# Fitting an antibody to the loops of an LTD domain

Loops make an awkward surface to grip. Their polar side chains and exposed backbone groups already have partners in water, and a binder must repay each hydrogen bond it displaces. That is the problem at this loop-rich site on an LTD domain-containing protein from a Deltaproteobacteria bacterium, approached here with an antibody Fv. All structures and outcomes below are computed predictions, not assay measurements.

Target: MAVLAGCERAPLPLECEQIPSGAIAVTEVRGPQSGADTWGQWIEIANTTQESLGLAGLVLEIYKLDGSGRHQMVVRDHDARLDPGEYYVLGRFPPDSPPPHVDWGFEDDFSGDIYTDAVLEVRSCQQLLDRVVWRNLPSEGSLSYDGRLQPDAALNDDDANWCNDRTPSESDGGTQAGLPGTPKEANHPCE

Starting Fv: VH: EVQLVESGGGLVQPGGSLRLSCAASGFSILKYYMHWVRQAPGQGLEWVAYILAVGGSTSYADSVKGRFTISADTSKNTAYLQMNSLRAEDTAVYYCARLTYKRLRGRATYVMEYWGQGTLVTVSS VL: DIQMTQSPSSLSASVGDRVTITCRASQSIYDFLAWYQQKPGKAPKLLIYSADNLESGVPSRFSGSRSGTDFTLTISSLQPEDFATYYCQQNLWFSPYGTFGQGTKVEIK

Co-folded model of the target and the binder:
């Protein structure tokens, strides 16, 4: 029963938003952590334009450097928007109850670990918006685009503009573990 | 201490050329947007150009496109503005400015925090 | 293109007066606005960033606020050293089309 998605009638197609190439840039990736961790694995994107963007139907596709292991993570929140200067976080959590630092849970689409060597492509309506490649994703902290630079889909292709964000959590009330990164926030400077 | 020092201004005839320099100290210009902003006598501020040395990104105001070229030499920590085909309306004090990243409560903005003292360019017969 | 309309173009006020300068953006720029002060013969000086945050060393009589696309610089009690021209600047992701307002000259009566 390949299309019980049929859930009776065939499900309506997920709408997609027309988004110009370069209008969205990947700015932070947090992979599997080597210790106690409450922050989870997630990917952050930024709006690089002066216009508000609708994110319904946005697709993030991850695969290994040899092209294998392809998975698509889809933003299925029909009301999702990303305003100029803001950040949107997709995390490996259930879509209906992500934690506060995550805007959309992708666990139903991809429940495995974010690969330590990977290609990530961001698309809407089949239009490629950004593509990043990483090797040796940090197991303590997050791979972070330098906060001194404005988010940019071309500058984020240069490895020299990324670093491991190992900034410790400030006081958190005692319920969180692991290095948090800057989900939904501007990144720290690399240095 | 962050400092910016402009030089190279002077009197030039229409159609002539000048090269302005912005020598930076106290930071590396490599990953900072470096701007030129000019101010004609009795007038407001007009943005002219920027360069981001990492990646080589540049942009120009329409009023100077094709005549002005911004460049950077990171080994000398200096930004340059090559001004060709100068016109009387290019007469102004030329400032260089560094764009600075400000982060507060997770929000970021980029502002011209540091300015040089300016160099006067006069284009006159 | 985002246009910044600044008003008034000039004003005269007495020491101790409350002074208000307005800058309007042609579309939403959220909080991405800065205010600069420029005294004759000097480079501009940053006063306020992100609409309402004072730069270090700026006197507390200066304040900024936002209502939609309208931004306001207020000097609560004008001092003789505040005689200057004030500029707003939109700074959302580098508008390349001249993001400064036209300026407001504040003269002491």
């Amino acid at each position: 029963m390949a299309v019980l998605a049929g859930c009776e009638r065939a499900p309506l197609p997920l709408e997609c938003e027309q988004i110009p190439s370069g209008a969205i840039a990947v700015t932070e990736v947090r992979g599997p952590q080597s210790g106690a961790d409450t922050w989870g694995q997630w990917i952050e994107i930024a709006n690089t334009t002066q216009e508000s963007l609708g994110l319904a139907g946005l697709v993030l596709e991850i695969y290994k450097l040899d092209g294998s292991g392809r998975h698509q993570m889809v933003v299925r929140d029909h009301d999702a928007r990303l305003d100029p200067g803001e950040y949107y976080v997709l995390g490996r959590f259930p879509p209906d109850s992500p934690p506060p630092h995550v805007d959309w849970g992708f666990e139903d689409d991809f429940s495995g670990d974010i690969y330590t060597d990977a290609v990530l492509e961001v698309r809407s309506c089949q239009q490629l918006l950004d593509r990043v490649v990483w090797r040796n994703l940090p197991s303590e902290g997050s791979l972070s685009y330098d906060g001194r630079l404005q988010p940019d889909a071309a500058l984020n292709d240069d490895d020299a503009n990324w670093c491991n964000d190992r900034t410790p959590s400030e006081s958190d009330g005692g319920t969180q573990a692991g290095l948090p990164g800057t989900p939904k926030e501007a990144n720290h400077p690399c240095e | 201490e962050v400092q910016l020092v402009e030089s190279g201004g002077g009197l030039v005839q229409p159609g002539g050329s000048l090269r302005l320099s912005c020598a930076a100290s106290g930071f590396s210009i490599l990953k900072y947007y470096m701007h030129w902003v000019r101010q004609a006598p009795g007038q407001g501020l007009e943005w002219v150009a920027y360069i981001l040395a990492v990646g080589g990104s540049t942009s120009y105001a329409d009023s100077v496109k094709g005549r002005f070229t911004i460049s950077a030499d990171t080994s000398k920590n200096t930004a340059y503005l090559q001004m060709n085909s100068l016109r009387a309306e290019d007469t102004a004090v030329y400032y260089c400015a560094r764009l600075t990243y400000k982060r507060l409560r997770g929000r970021a903005t980029y502002v011209m925090e540091y300015w040089g003292q300016g160099t006067l360019v006069t284009v006159s017969s | 293109d985002i246009q910044m309309t600044q008003s008034p173009s000039s004003l005269s006020a007495s020491v101790g007066d409350r002074v208000t300068i307005t800058c309007r953006a042609s579309q939403s720029i959220y909080d991405f606005l800065a205010w600069y002060q420029q005294k004759p013969g000097k480079a501009p000086k940053l006063l306020i960033y992100s609409a309402d945050n004072l730069e270090s060393g700026v006197p507390s009589r200066f304040s900024g606020s936002r209502s939609g696309t309208d931004f306001t610089l207020t000097i609560s009690s004008l001092q003789p050293e505040d005689f200057a021209t004030y500029y707003c600047q939109q700074n959302l992701w580098f508008s390349p089309y001249g993001t400064f307002g036209q300026g407001t000259k504040v003269e002491i009566k």

Numbering runs sequentially along each chain. Antibody residues carry a VH or VL label, and unlabeled residues belong to the target. Each variant is built on and compared with the current lead, initially the starting Fv.

## Valine in place of VH Tyr33, histidine in place of VL Trp93

VH Tyr33 only grazes Gln150 and Leu155. VL Trp93 lies against Thr48, Gly85, Gln150 and Pro151 and hydrogen-bonds to the Asn47 backbone.

The predicted effect is strongly negative, and no reliable complex emerges. Histidine is probably too small to bridge these loops as tryptophan does, though the valine may share the blame.

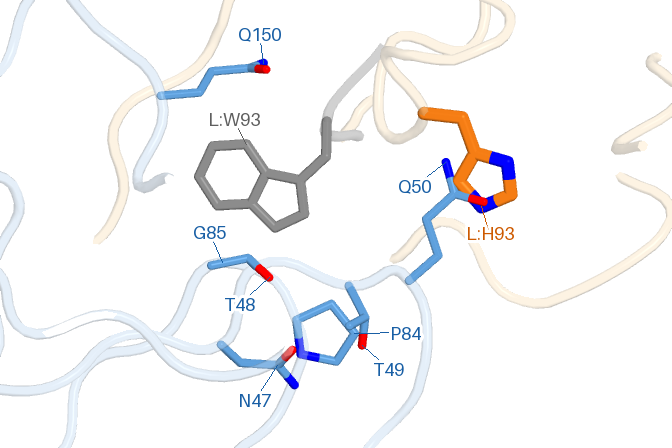
Histidine in place of VL Trp93 near Asn47, Thr48 and Gln150, with the old side chain gray, the new one orange and target residues blue. Here and below, any dashes link polar atoms that lie close in one sampled model; the text follows the consensus of the predictions, so the two can differ.

## Alanine in place of VH Gly55, histidine in place of VL Leu92

VH Gly55 brushes Leu155, while VL Leu92 rests on Gln50 and Pro84.

The pair is computed to be unfavorable. VH Ala55 packs against Leu155 and the VL Trp93 backbone gains a bond to Gln150, but VL His92 gives up both of leucine's partners and merely skims Gln150. That lost packing plausibly outweighs the gains.

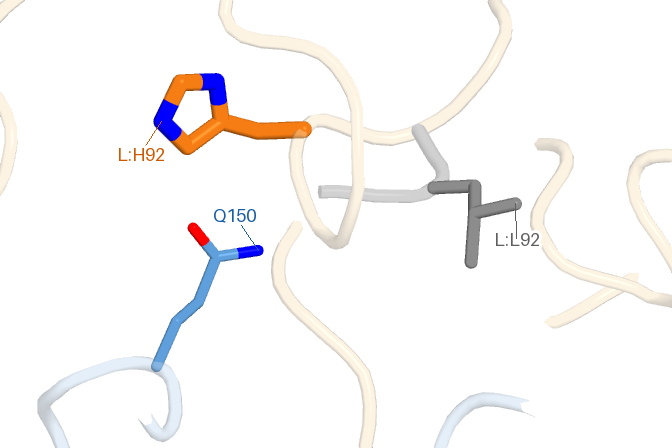
Histidine in place of VL Leu92, with target Gln150.

## Threonine in place of VH Ser57, glutamine in place of VL Phe94

VH Ser57 has no lasting contact, and VL Phe94 leans on Gln150.

Here the predicted effect is positive, making this the current lead. VL Gln94 packs against Thr48, bonds through its backbone to Gln150 and reaches the Pro151 backbone with its side chain. VH Leu52 also picks up Leu155. Since VH Thr57 stays unengaged, the likelier contributor is glutamine, whose amide can pair with polar groups that a phenyl ring only covers.

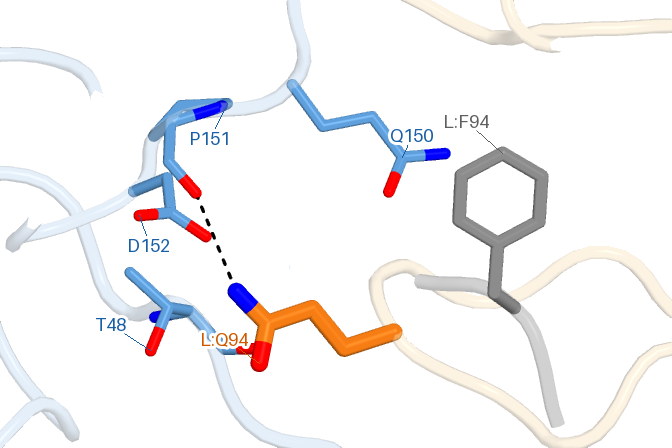
Glutamine in place of VL Phe94, with target Thr48, Gln150 and Pro151.

## Isoleucine in place of VH Tyr101, lysine in place of VH Tyr110

VH Tyr101 covers Gly147, Arg148 and Pro189 and bonds to the Asn187 backbone. VH Tyr110 lies along Arg148 through Gln150, bonding to the backbones of Gly147 and Leu149.

The exchange is computed to be favorable and becomes the current lead. VH Ile101 settles on Leu149 and Gln150, and VH Lys110 both packs against Gln150 and hydrogen-bonds to it. VH Ala108 gains a backbone bond with Gly85 and VL Phe32 meets Pro84, while VH Tyr33 loses its hold on Gln150. Slimmer side chains may let CDR-H3 seat differently, although neither mutation is tested alone.

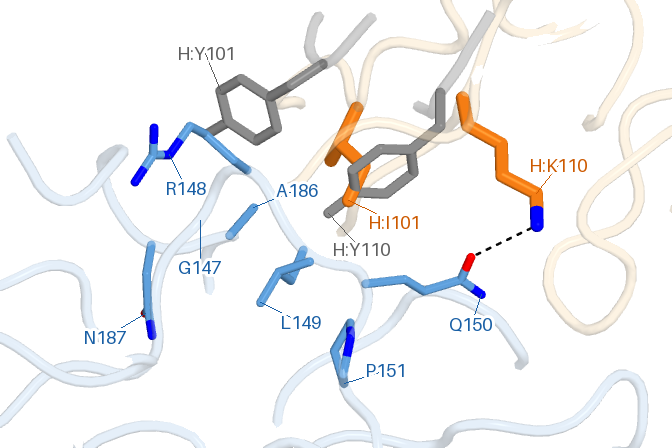
Isoleucine in place of VH Tyr101 and lysine in place of VH Tyr110, with target Gly147 through Pro151.

## Phenylalanine in place of VH Ile101, proline in place of VL Tyr30

VH Ile101 sits against Leu149 and Gln150, and VL Tyr30 against Asp83 and Pro84.

The result is computed to be highly unfavorable, with no dependable docking geometry. Proline removes an aromatic face and constrains CDR-L1, while phenylalanine may crowd the reseated CDR-H3. Either could be responsible.

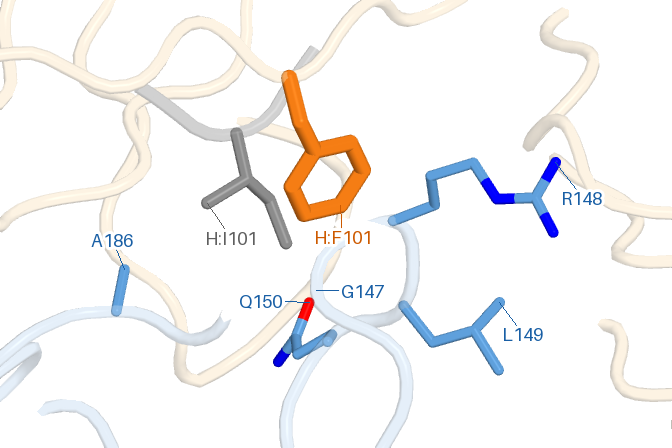
Phenylalanine in place of VH Ile101, with target Arg148, Leu149 and Gln150.

## Glutamate in place of VL Tyr30, phenylalanine in place of VL Leu92

VL Tyr30 covers Asp83 and Pro84, and VL Leu92 touches Gln50.

A large negative effect is predicted, and the complex cannot be placed with confidence. Glutamate would bring a like charge toward Asp83. Phenylalanine, like the earlier histidine, may be the wrong shape for leucine's spot.

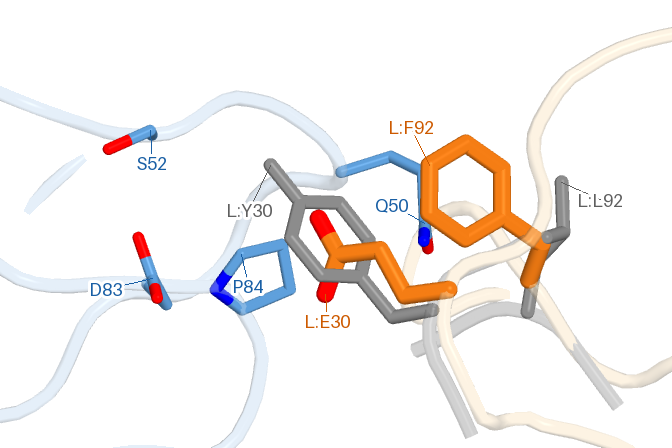
Glutamate in place of VL Tyr30 and phenylalanine in place of VL Leu92, with target Gln50, Asp83 and Pro84.

## Leucine in place of VH Arg107, methionine in place of VL Gln94

VH Arg107 lies against Glu86. In the current lead, VL Gln94 has shifted to Thr49 and Gln50, hydrogen-bonding to the latter through both backbone and side chain.

This pair is computed to be strongly unfavorable and yields no trustworthy structure. Both mutations put nonpolar groups against polar partners, probably sacrificing charge complementarity at one position and an amide's hydrogen bond at the other.

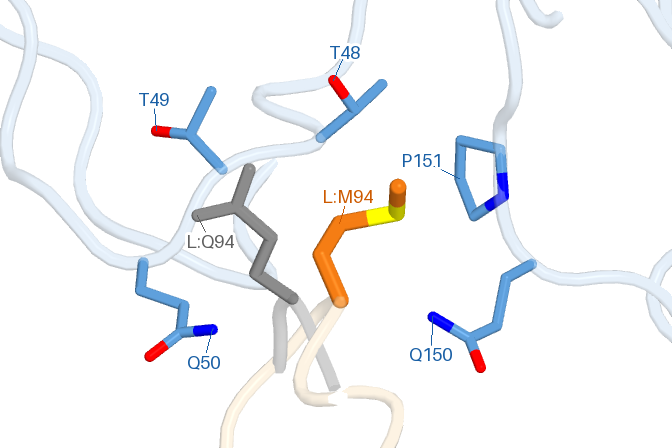
Methionine in place of VL Gln94, with target Thr48, Thr49 and Gln50.

## Tyrosine in place of VH Leu52, serine in place of VH Ala108

VH Leu52 makes glancing contact with Leu149 and Leu155. VH Ala108 pairs backbone to backbone with Gly85.

The predicted effect is sharply negative, leaving the binding geometry unresolved. Tyrosine may be too bulky beside the target's leucines, or serine's hydroxyl may be unwelcome near Gly85.

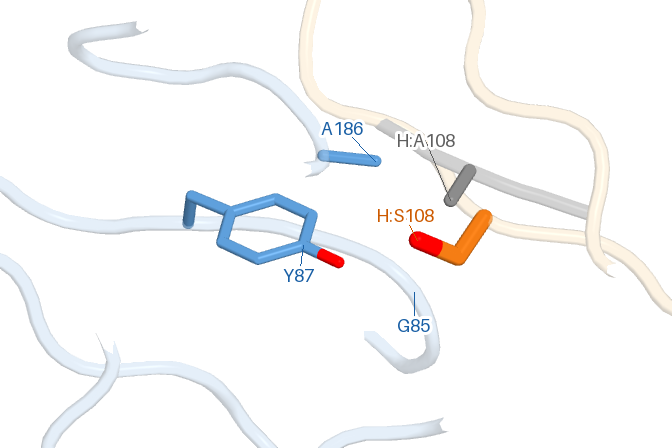
Serine in place of VH Ala108, with target Gly85, Tyr87 and Ala186.

## Serine in place of VH Thr57, proline in place of VH Arg103

VH Thr57 has no steady partner. VH Arg103 forms a salt bridge with Glu185, packs against Ala186 and bonds to its backbone.

The combination is computed to be favorable and takes over as the current lead, restoring the original VH Ser57, still out of contact. VH Pro103 scarcely reaches Ala186, but VH Ala108 now packs against Tyr87. The contacts alone hardly explain the gain. Proline may stiffen CDR-H3 in a useful shape, and an exposed salt bridge often contributes little.

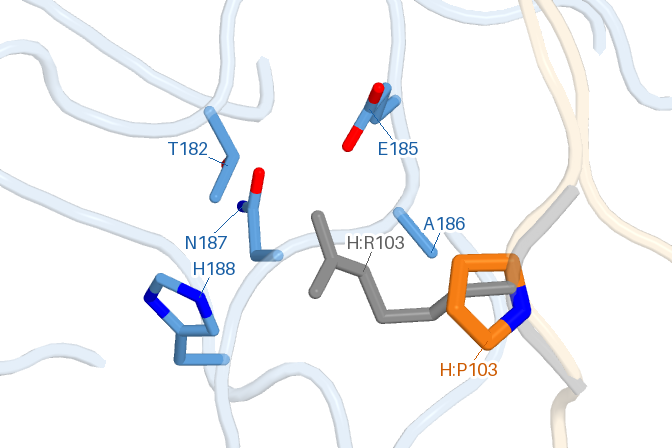
Proline in place of VH Arg103, with target Glu185 and Ala186.

## Phenylalanine in place of VH Tyr32, valine in place of VH Ala108

VH Tyr32 rests on Arg148, while VH Ala108 engages Gly85 and Tyr87.

The predicted effect is large and negative. Both replacements keep those contacts, and valine adds Ala186. However, VH Lys110 lets go of Gln150, and VL Trp93 loses a backbone bond to Gln50. The branched valine may wedge the interface out of position, though the missing tyrosine hydroxyl could also matter.

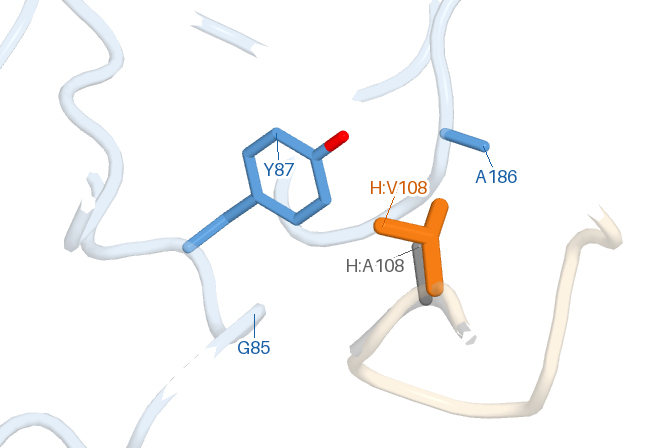
Valine in place of VH Ala108, with target Gly85, Tyr87 and Ala186.

## Tyrosine in place of VH Ile101, arginine in place of VH Gly106

VH Ile101 packs against Gln150. VH Gly106 lightly skirts Gly85, Glu86, Tyr87 and Lys184.

These mutations are computed to be very unfavorable. VH Tyr101 touches Leu149 and Gln150. VH Arg106 gains backbone bonds with Tyr87 and Lys184 and a salt bridge with target Asp103, but sits near the positive charge of Lys184. Meanwhile, packing is lost between VH Ala108 and Tyr87 and between VH Lys110 and Gln150, suggesting that added bulk displaces the loop.

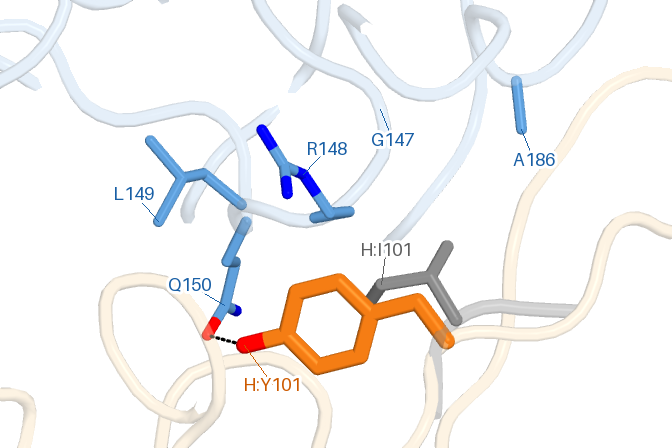
Tyrosine in place of VH Ile101, with target Arg148, Leu149 and Gln150.

## Arginine in place of VH Pro103, tyrosine in place of VL Gln94

VH Pro103 just reaches Ala186, and VL Gln94 holds Thr49 and Gln50.

A strongly negative effect is predicted. Arginine recovers its contacts with Glu185 and Ala186. Tyrosine spreads over Thr48 through Gln50 without glutamine's hydrogen bonds, and VH Lys110 no longer packs against Gln150. This fits a preference for an amide at VL 94, although losing the proline may contribute.

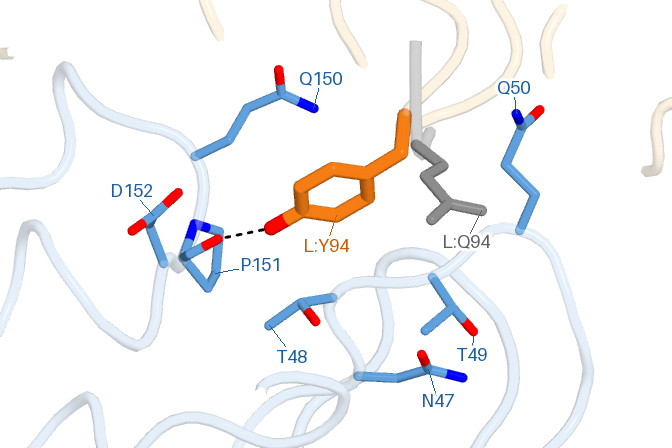
Tyrosine in place of VL Gln94, with target Thr48, Thr49 and Gln50.

## Threonine in place of VH Val54, glutamate in place of VH Ile101

VH Val54 sits at the fringe of Leu149, Leu155 and Asn161, and VH Ile101 rests on Gln150.

The variant is computed to be far less favorable, with no convincing complex. Threonine preserves valine's shape, so suspicion falls mainly on glutamate, whose charge would be costly to bury.

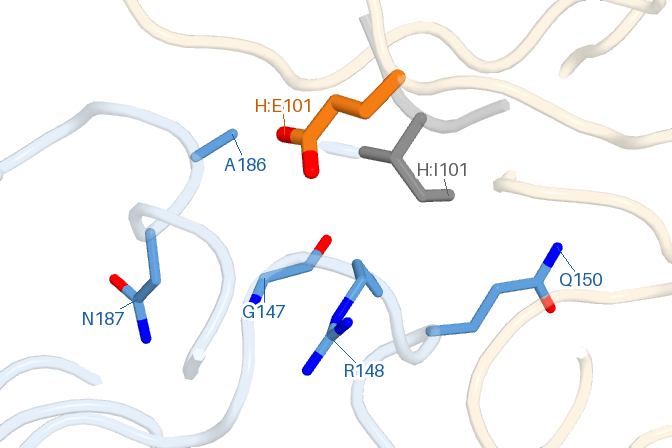
Glutamate in place of VH Ile101, with target Gly147, Arg148 and Gln150.

## Proline in place of VH Val54, serine in place of VH Ala108

VH Val54 grazes Leu149, Leu155 and Asn161. VH Ala108 bonds to Gly85 and packs against Tyr87.

The predicted effect is negative. VH Ser108 keeps both contacts and adds a hydrogen bond to Tyr87, so serine can fit here. VH Pro54 has no stable partner, and VH Lys31 loses its salt bridge with Asp146, even as VH Leu30 gains a backbone bond to Arg148. Proline may disturb the neighboring CDR-H1.

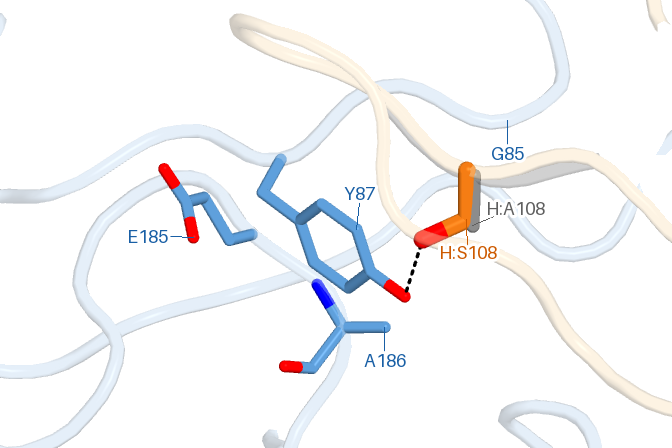
Serine in place of VH Ala108, with target Gly85 and Tyr87.

## The resulting design

The best design overall carries VH Ile101, VH Pro103, VH Lys110 and VL Gln94. It is computed to be far more favorable than the starting Fv, with a confidently modeled interface.

Final Fv: VH: EVQLVESGGGLVQPGGSLRLSCAASGFSILKYYMHWVRQAPGQGLEWVAYILAVGGSTSYADSVKGRFTISADTSKNTAYLQMNSLRAEDTAVYYCARLTIKPLRGRATKVMEYWGQGTLVTVSS VL: DIQMTQSPSSLSASVGDRVTITCRASQSIYDFLAWYQQKPGKAPKLLIYSADNLESGVPSRFSGSRSGTDFTLTISSLQPEDFATYYCQQNLWQSPYGTFGQGTKVEIK

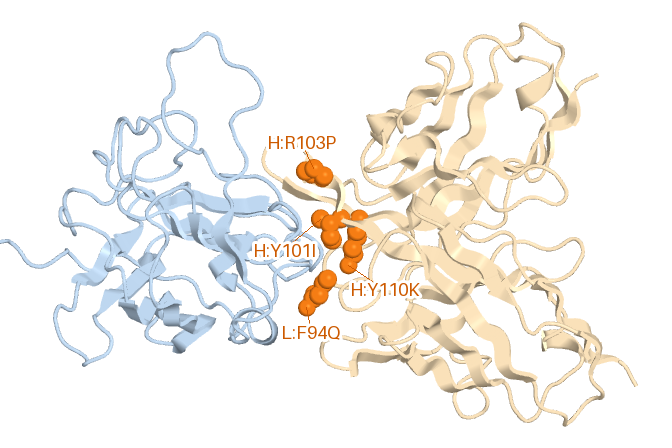
The whole final complex, with the target pale blue, the antibody pale orange and side chains that differ from the start as orange spheres.

## What this target wants

Every mutation comes paired with another, so preferences at single positions remain inferences. On VL, the predictions favor a broad aromatic at Trp93 bridging Thr48, Gly85 and Gln150, flanked by aliphatic Leu92 and hydrogen-bonding Gln94 against Gln50. The rings of VL Tyr30 and VL Phe32 cover Pro84.

On VH, they favor compact, nonpolar Ile101 and long, hydrogen-bonding Lys110 around Gln150, proline at VH 103, and small residues at VH 106 and 108 beside Gly85 and Tyr87. Positive side chains suit the acidic edges, with VH Lys31 at Asp146 and VH Arg107 near Glu86.

The predictions argue against added bulk in CDR-H3, acids at VH 101 or VL 30, and nonpolar or aromatic replacements for VL Gln94. A new contact is best avoided if it loosens the hold on Gln150 or Gln50.